Target, a 4Fe-4S ferredoxin from Pseudomonadota: MSDSCSNEAGRVFPDINRNKCEAKGDCIDVCPYNVFEILPLKSEDKVEQSFIGKIKTWVHGGKQAYAVRAEDCHGCNLCARACPEKAITLRAVST

Starting nanobody (VHH), numbered sequentially along the chain: DVQLQASGGGSVQAGGSLRLSCVASQNAPPIEWGGWYRQVPGSQRERVALIYGGITVYAGSVEGRFTISRDNAKNSIYLQMNNLKPEDSAVYYCRALIDRLYWGQGTQVTVSS

The site combined helical target residues (Asp26, Ile28, Asp29, Val30, Leu78, Arg81, Ala82) with loop residues (Asp3 to Cys5 and Cys31 to Asn34). At the start, the binder's Arg95 formed salt bridges with target Asp26 and Asp29, and its Glu32 formed one with target Arg81. Binder Trp33 lay against target Val30 and Leu78, while CDR2 covered target Cys5 and Pro32.

All structures and binding outcomes here were computed, and none came from an experiment. Each variant was compared with the reference, the best design up to that point.

## Variant 1: R95Y

R95Y, in CDR3, was predicted to weaken binding greatly. Tyrosine could not keep the arginine's salt bridges to target Asp26 and Asp29, and the complex could not be modelled reliably.

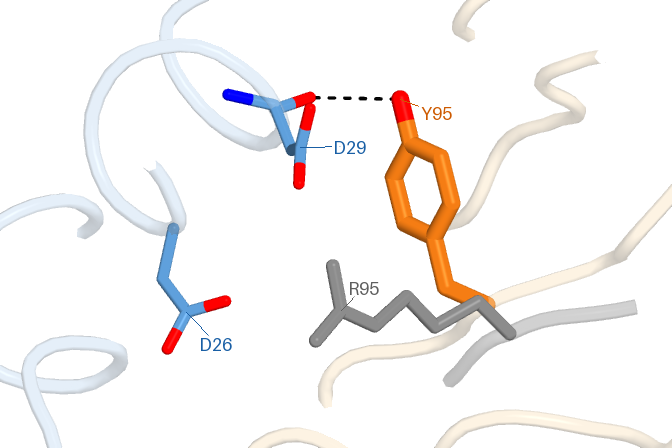
R95Y near target Asp26 and Asp29, with the old side chain gray, the new one orange and target residues blue. In every panel, a dashed line is a polar contact in that particular model; the discussion ignores those that don't recur across predictions.

## Variant 2: Y52H/T56Q/Y58F/L101M

Y52H/T56Q/Y58F/L101M left predicted binding about unchanged. In CDR2, His52 traded the tyrosine's hydrogen bond to target Ser4 for one to the Asp3 backbone, while positions 56 and 58 made no lasting contact. In CDR3, Met101 kept target Val30 and Ala82 but lost Asp26. The starting design remained the reference.

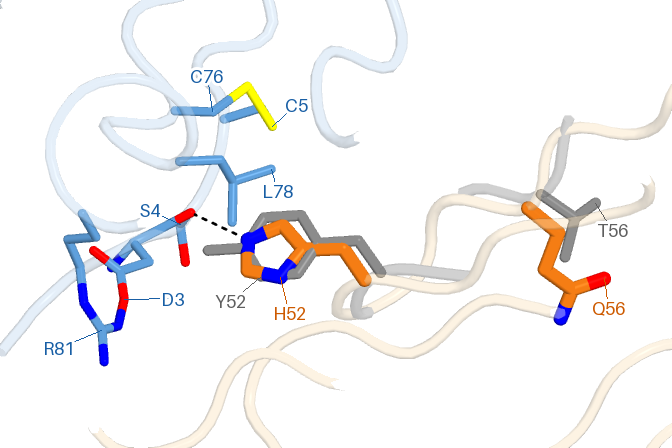
Y52H and T56Q, with target Asp3, Ser4, Cys5 and Leu78.

## Variant 3: W33M/R95Y

W33M/R95Y was a better predicted binder and became the reference. In CDR1, Met33 kept only the tryptophan's contact with target Val30. Tyr95 rested against target Asp29 and hydrogen-bonded to its backbone. In the binder's framework, Arg45 took over the salt bridge to Asp29, and Arg47 bonded to the target backbone at Ile28 and Cys31.

Only W33M separated this design from variant 1, so the slimmer methionine probably made room for the ring at 95.

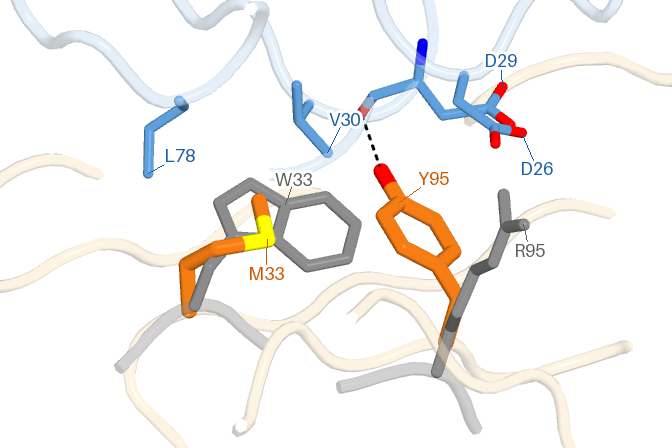
W33M and R95Y, with target Asp26, Asp29, Val30 and Leu78.

## Variant 4: Y95W

With Y95W, predicted binding was sharply reduced. No dependable complex emerged. Tryptophan lacks the tyrosine's hydroxyl and may have been too bulky for the space beside target Asp29.

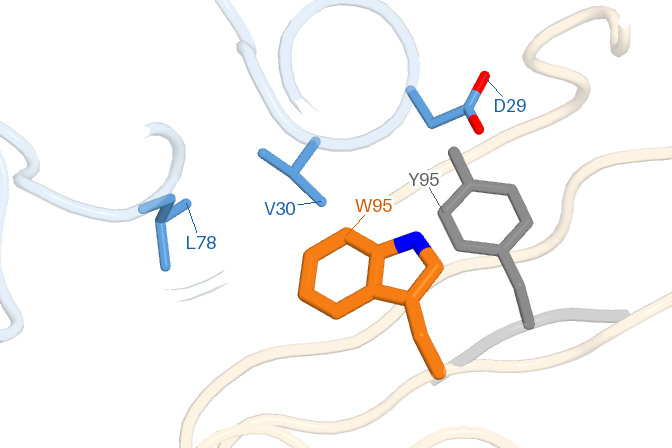
Y95W beside target Asp29, Val30 and Leu78.

## Variant 5: L101M

L101M alone was predicted to strengthen binding and was carried forward. Methionine stayed on target Val30 and Ala82 while easing away from Asp26, and binder Arg45 gained a hydrogen bond to the target's Lys24 backbone. A flexible nonpolar chain may have fitted this patch better than branched leucine, although no net gain had appeared in the different background of variant 2.

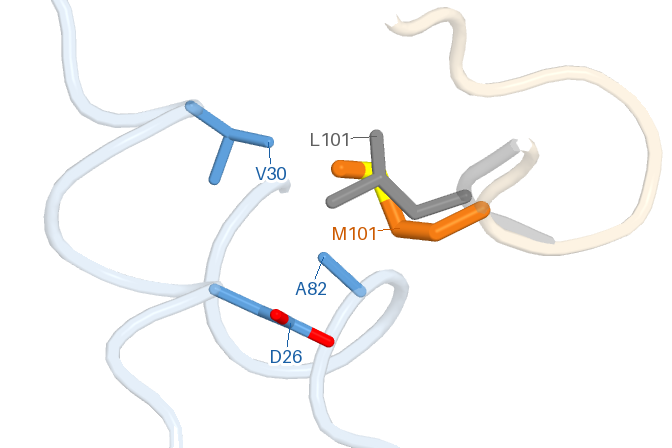
L101M with target Asp26, Val30 and Ala82.

## Variant 6: R100K

Predicted binding was essentially unchanged by R100K, which was not kept. Neither residue at this CDR3 position held a contact with the target, and the swap preserved the charge.

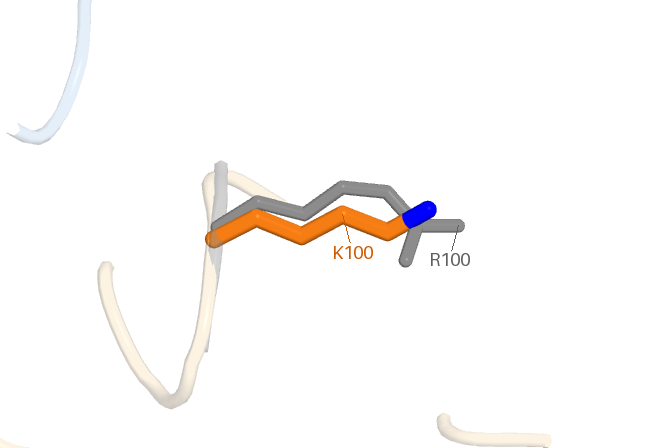
R100K, with no target residue near enough to draw.

## Variant 7: G54E

G54E was predicted to bind about as well as the reference and was set aside. Gly54 had grazed target Asp3, and the glutamate only brushed Met1, suggesting that this edge of CDR2 contributed little.

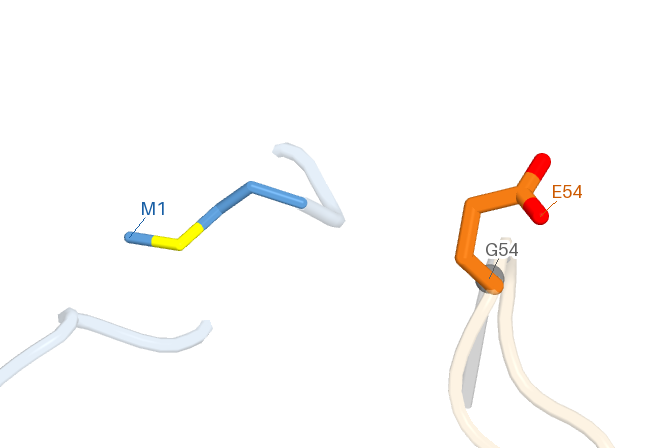
G54E near target Met1.

## Variant 8: M33W/Y52H/Y95R/R100K

M33W/Y52H/Y95R/R100K was a poorer predicted binder. Trp33 regained its hydrogen bond to the target's Val30 backbone, and Arg95 its salt bridges to Asp26 and Asp29. However, binder Arg45 lost target Asp29 and Lys24, and Arg47 lost Ile28. His52 again exchanged target Ser4 for Asp3, and Lys100 stayed clear. Restoring the original 33/95 pair was the likeliest cause, though it was not isolated.

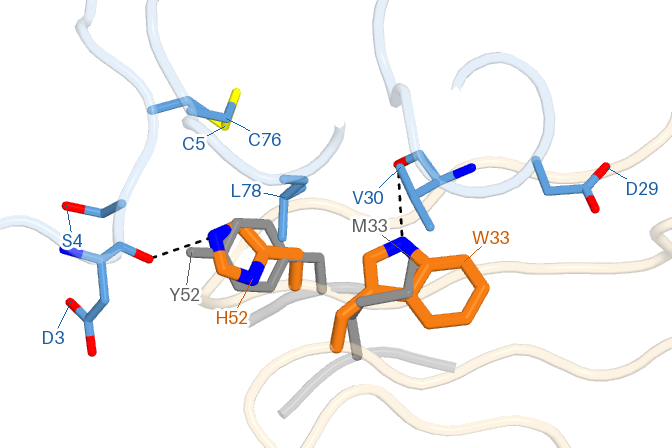
Y52H and M33W, with target Asp3, Ser4, Asp29, Val30 and Leu78.

## Variant 9: E32V/L50P/Y52D/L97I

E32V/L50P/Y52D/L97I was expected to be a far weaker binder. Its placement on the target was uncertain, and no single mutation could be blamed. Val32 could not form the salt bridge to target Arg81, which Leu97 had also touched. Proline at 50 may have distorted the strand facing target Pro32, and Asp52 put a negative charge where tyrosine had met target Asp3 and Leu78.

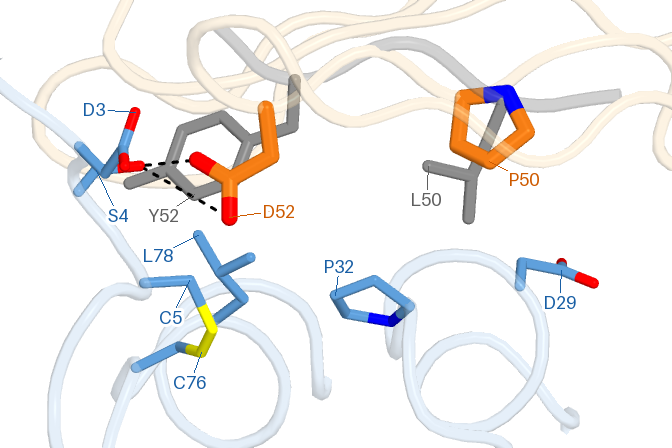
Y52D and L50P, with target Asp3, Cys5, Pro32 and Leu78.

## Variant 10: Y95M

Y95M was predicted to bind worse. Methionine only skimmed target Asp29 and Val30, losing the tyrosine's hydrogen bond to the Asp29 backbone. Binder Tyr37 and Arg47 bonded there instead, but Arg45 and Arg47 let go of target Lys24 and Ile28. A nonpolar chain alone seemed insufficient here.

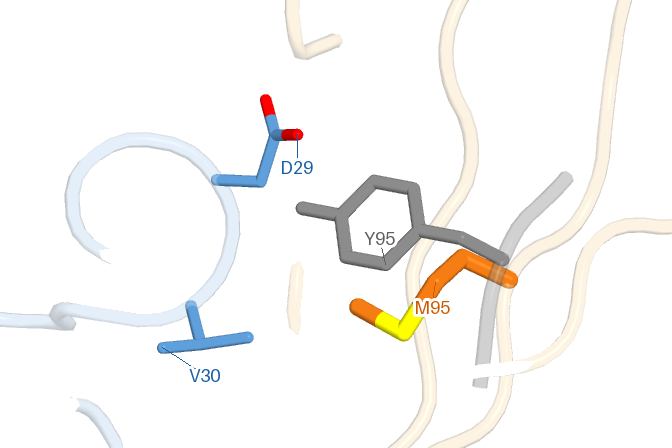
Y95M beside target Asp29 and Val30.

## Variant 11: I55Y/I98L

I55Y/I98L greatly reduced predicted binding. In CDR2, Ile55 had lightly touched target Asp3, Cys5, Pro32 and Tyr33, whereas tyrosine only grazed Tyr33. In CDR3, Leu98 lost a faint contact with target Arg81. Such light contacts did not readily explain so large a drop.

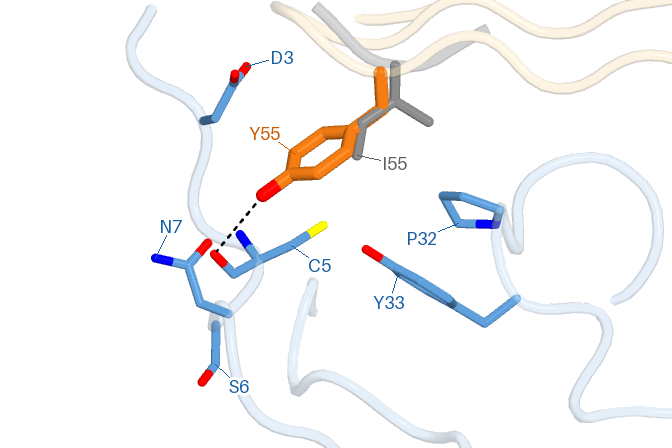
I55Y with target Asp3, Cys5, Pro32 and Tyr33.

## Variant 12: V57I/Y95Q

V57I/Y95Q was a much poorer predicted binder. No trustworthy binding geometry was found. Glutamine removed the ring that had rested on target Asp29, while isoleucine enlarged the CDR2 residue facing target Pro32. The earlier sensitivity of position 95 pointed to Y95Q, but V57I could also have contributed.

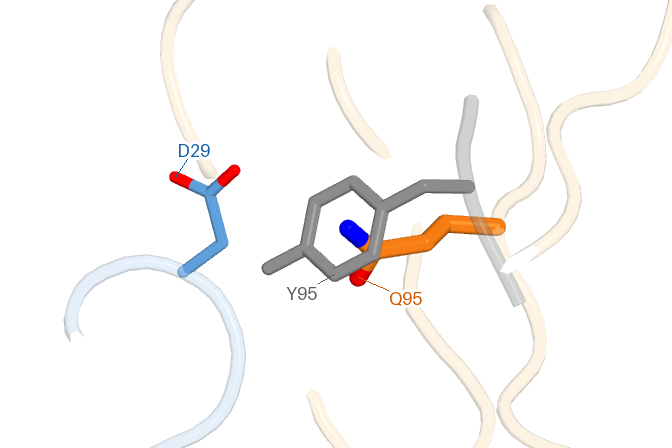
Y95Q beside target Asp29.

## Variant 13: L50K

L50K made little difference to predicted binding and was not adopted. Lysine gave up the leucine's contact with target Pro32 and hydrogen-bonded to the backbone of Ile28 and Cys31. Binder Arg47 lost those same bonds and formed a salt bridge with target Asp29, so one positive side chain apparently just substituted for another.

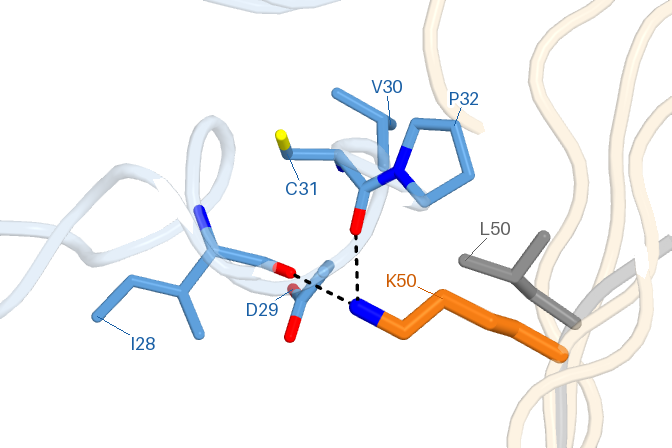
L50K with target Ile28, Cys31 and Pro32.

## Variant 14: G54H/L97Y

G54H/L97Y was predicted to weaken binding. His54, like glycine, only brushed target Asp3, while Tyr97 kept target Arg81 and added Ala82. The contacts did not account for the decline, and the two mutations were not separated.

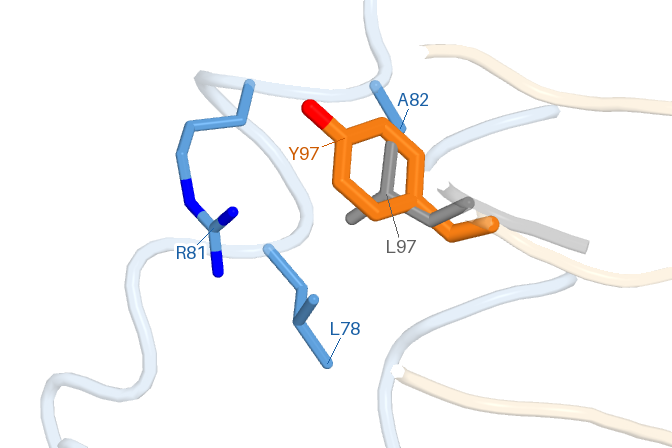
L97Y with target Leu78, Arg81 and Ala82.

## Variant 15: P29S/L50I/Y52H/G54E

With P29S/L50I/Y52H/G54E, predicted binding improved, and this design became the reference. Ile50 kept the contact with target Pro32. His52 stayed on target Leu78 and bonded to the Asp3 backbone, leaving Ser4 and Cys5. Binder Ser29, in CDR1, and Glu54 made no lasting contact.

Binder Leu97 also reached target Leu78 and Ala82, which suggested closer seating on that helix. No one mutation could be credited, and G54E alone had been neutral.

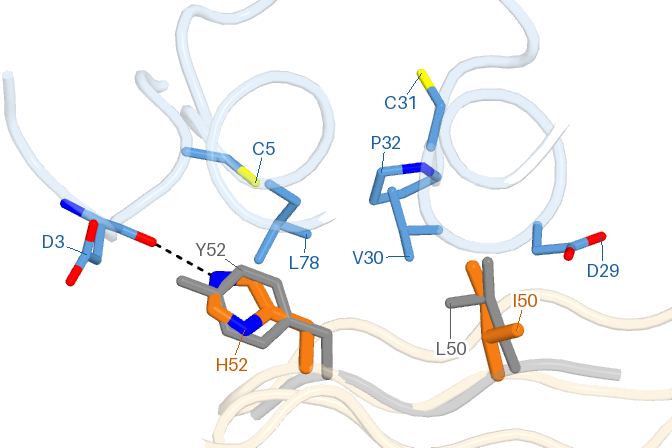
Y52H and L50I, with target Asp3, Cys5, Pro32 and Leu78.

## Variant 16: M101D

M101D was predicted to bind far worse. The model gave no reliable arrangement. Methionine had touched target Asp26, Val30 and Ala82 in this reference, so aspartate probably both lost nonpolar contact and was repelled by Asp26.

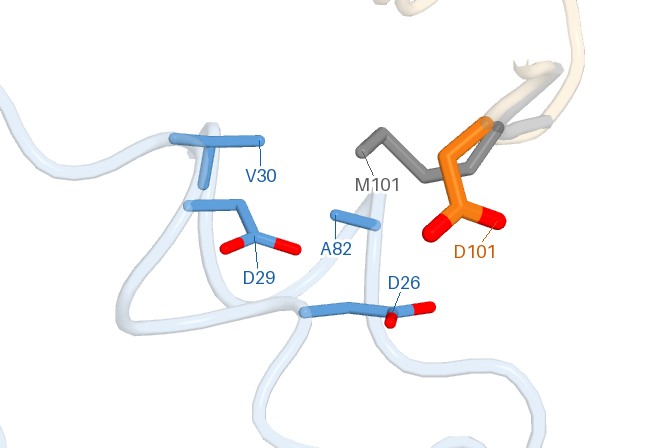
M101D laid onto the earlier design's pose, with target Asp26, Asp29, Val30 and Ala82.

## Variant 17: I55Y

I55Y on its own was expected to be a much weaker binder. Both residues touched target Cys5, so the contacts offered no explanation. The result did show that, in this background, I55Y could cause a large drop without I98L.

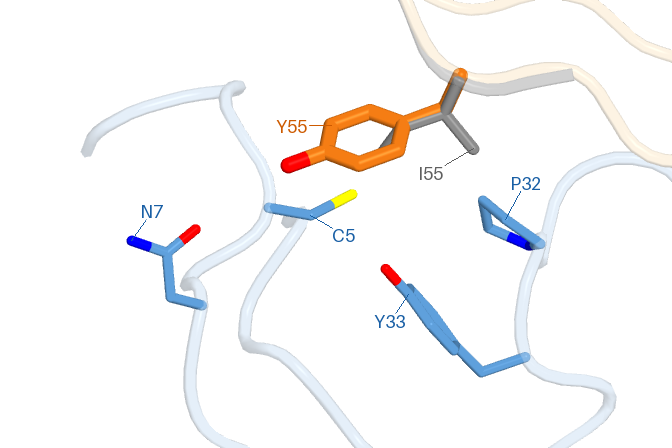
I55Y with target Cys5, Asn7, Pro32 and Tyr33.

## Variant 18: I55W

Predicted binding also fell steeply with I55W. Where isoleucine had met target Cys5, tryptophan yielded no credible complex. Together with the tyrosine variants, this suggested that a large aromatic ring fitted poorly against these target loops.

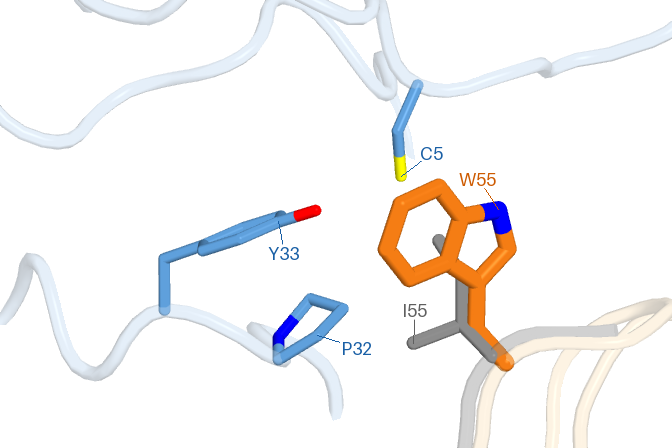
I55W with target Cys5, Pro32 and Tyr33.

## The final design and what the target favored

The best design overall was variant 15: DVQLQASGGGSVQAGGSLRLSCVASQNASPIEMGGWYRQVPGSQRERVAIIHGEITVYAGSVEGRFTISRDNAKNSIYLQMNNLKPEDSAVYYCYALIDRMYWGQGTQVTVSS

It carried P29S/W33M/L50I/Y52H/G54E/R95Y/L101M and was a far better predicted binder than the start, although its modelled interface was only moderately certain.

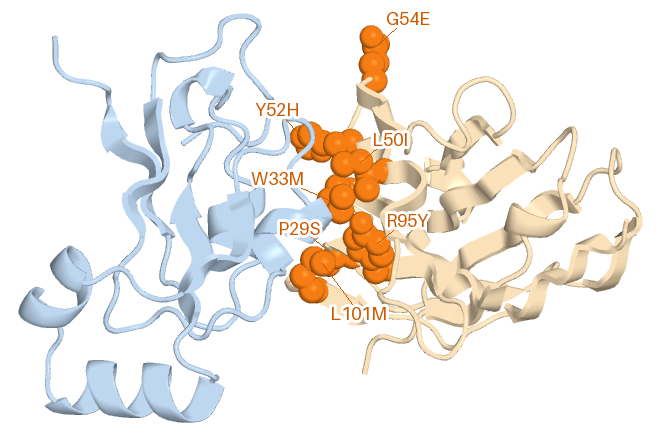
The final complex, with the target pale blue, the binder pale orange and side chains that differ from the start as orange spheres.

Around target Asp29 and Val30, the predictions favored binder Tyr95 paired with Met33. Framework Arg45 then supplied the salt bridge to Asp29, and Arg47 hydrogen-bonded to target Ile28, Cys31 and Asn34. Binder positions 33 and 95 were best chosen together.

Elsewhere they favored moderately sized nonpolar side chains: Met101 on target Val30 and Ala82, Leu97 along Leu78, Arg81 and Ala82, Ile55 on Cys5, and Ile50 and Val57 on Pro32. Binder Glu32 kept its salt bridge to target Arg81, though it was never tested alone. Tyrosine or histidine served at binder position 52, and Lys50, Glu54 and Lys100 were tolerated.

The predictions disfavored large aromatics at binder position 55, a negative charge at 101, tryptophan or methionine in place of Tyr95, and Tyr95 alongside Trp33.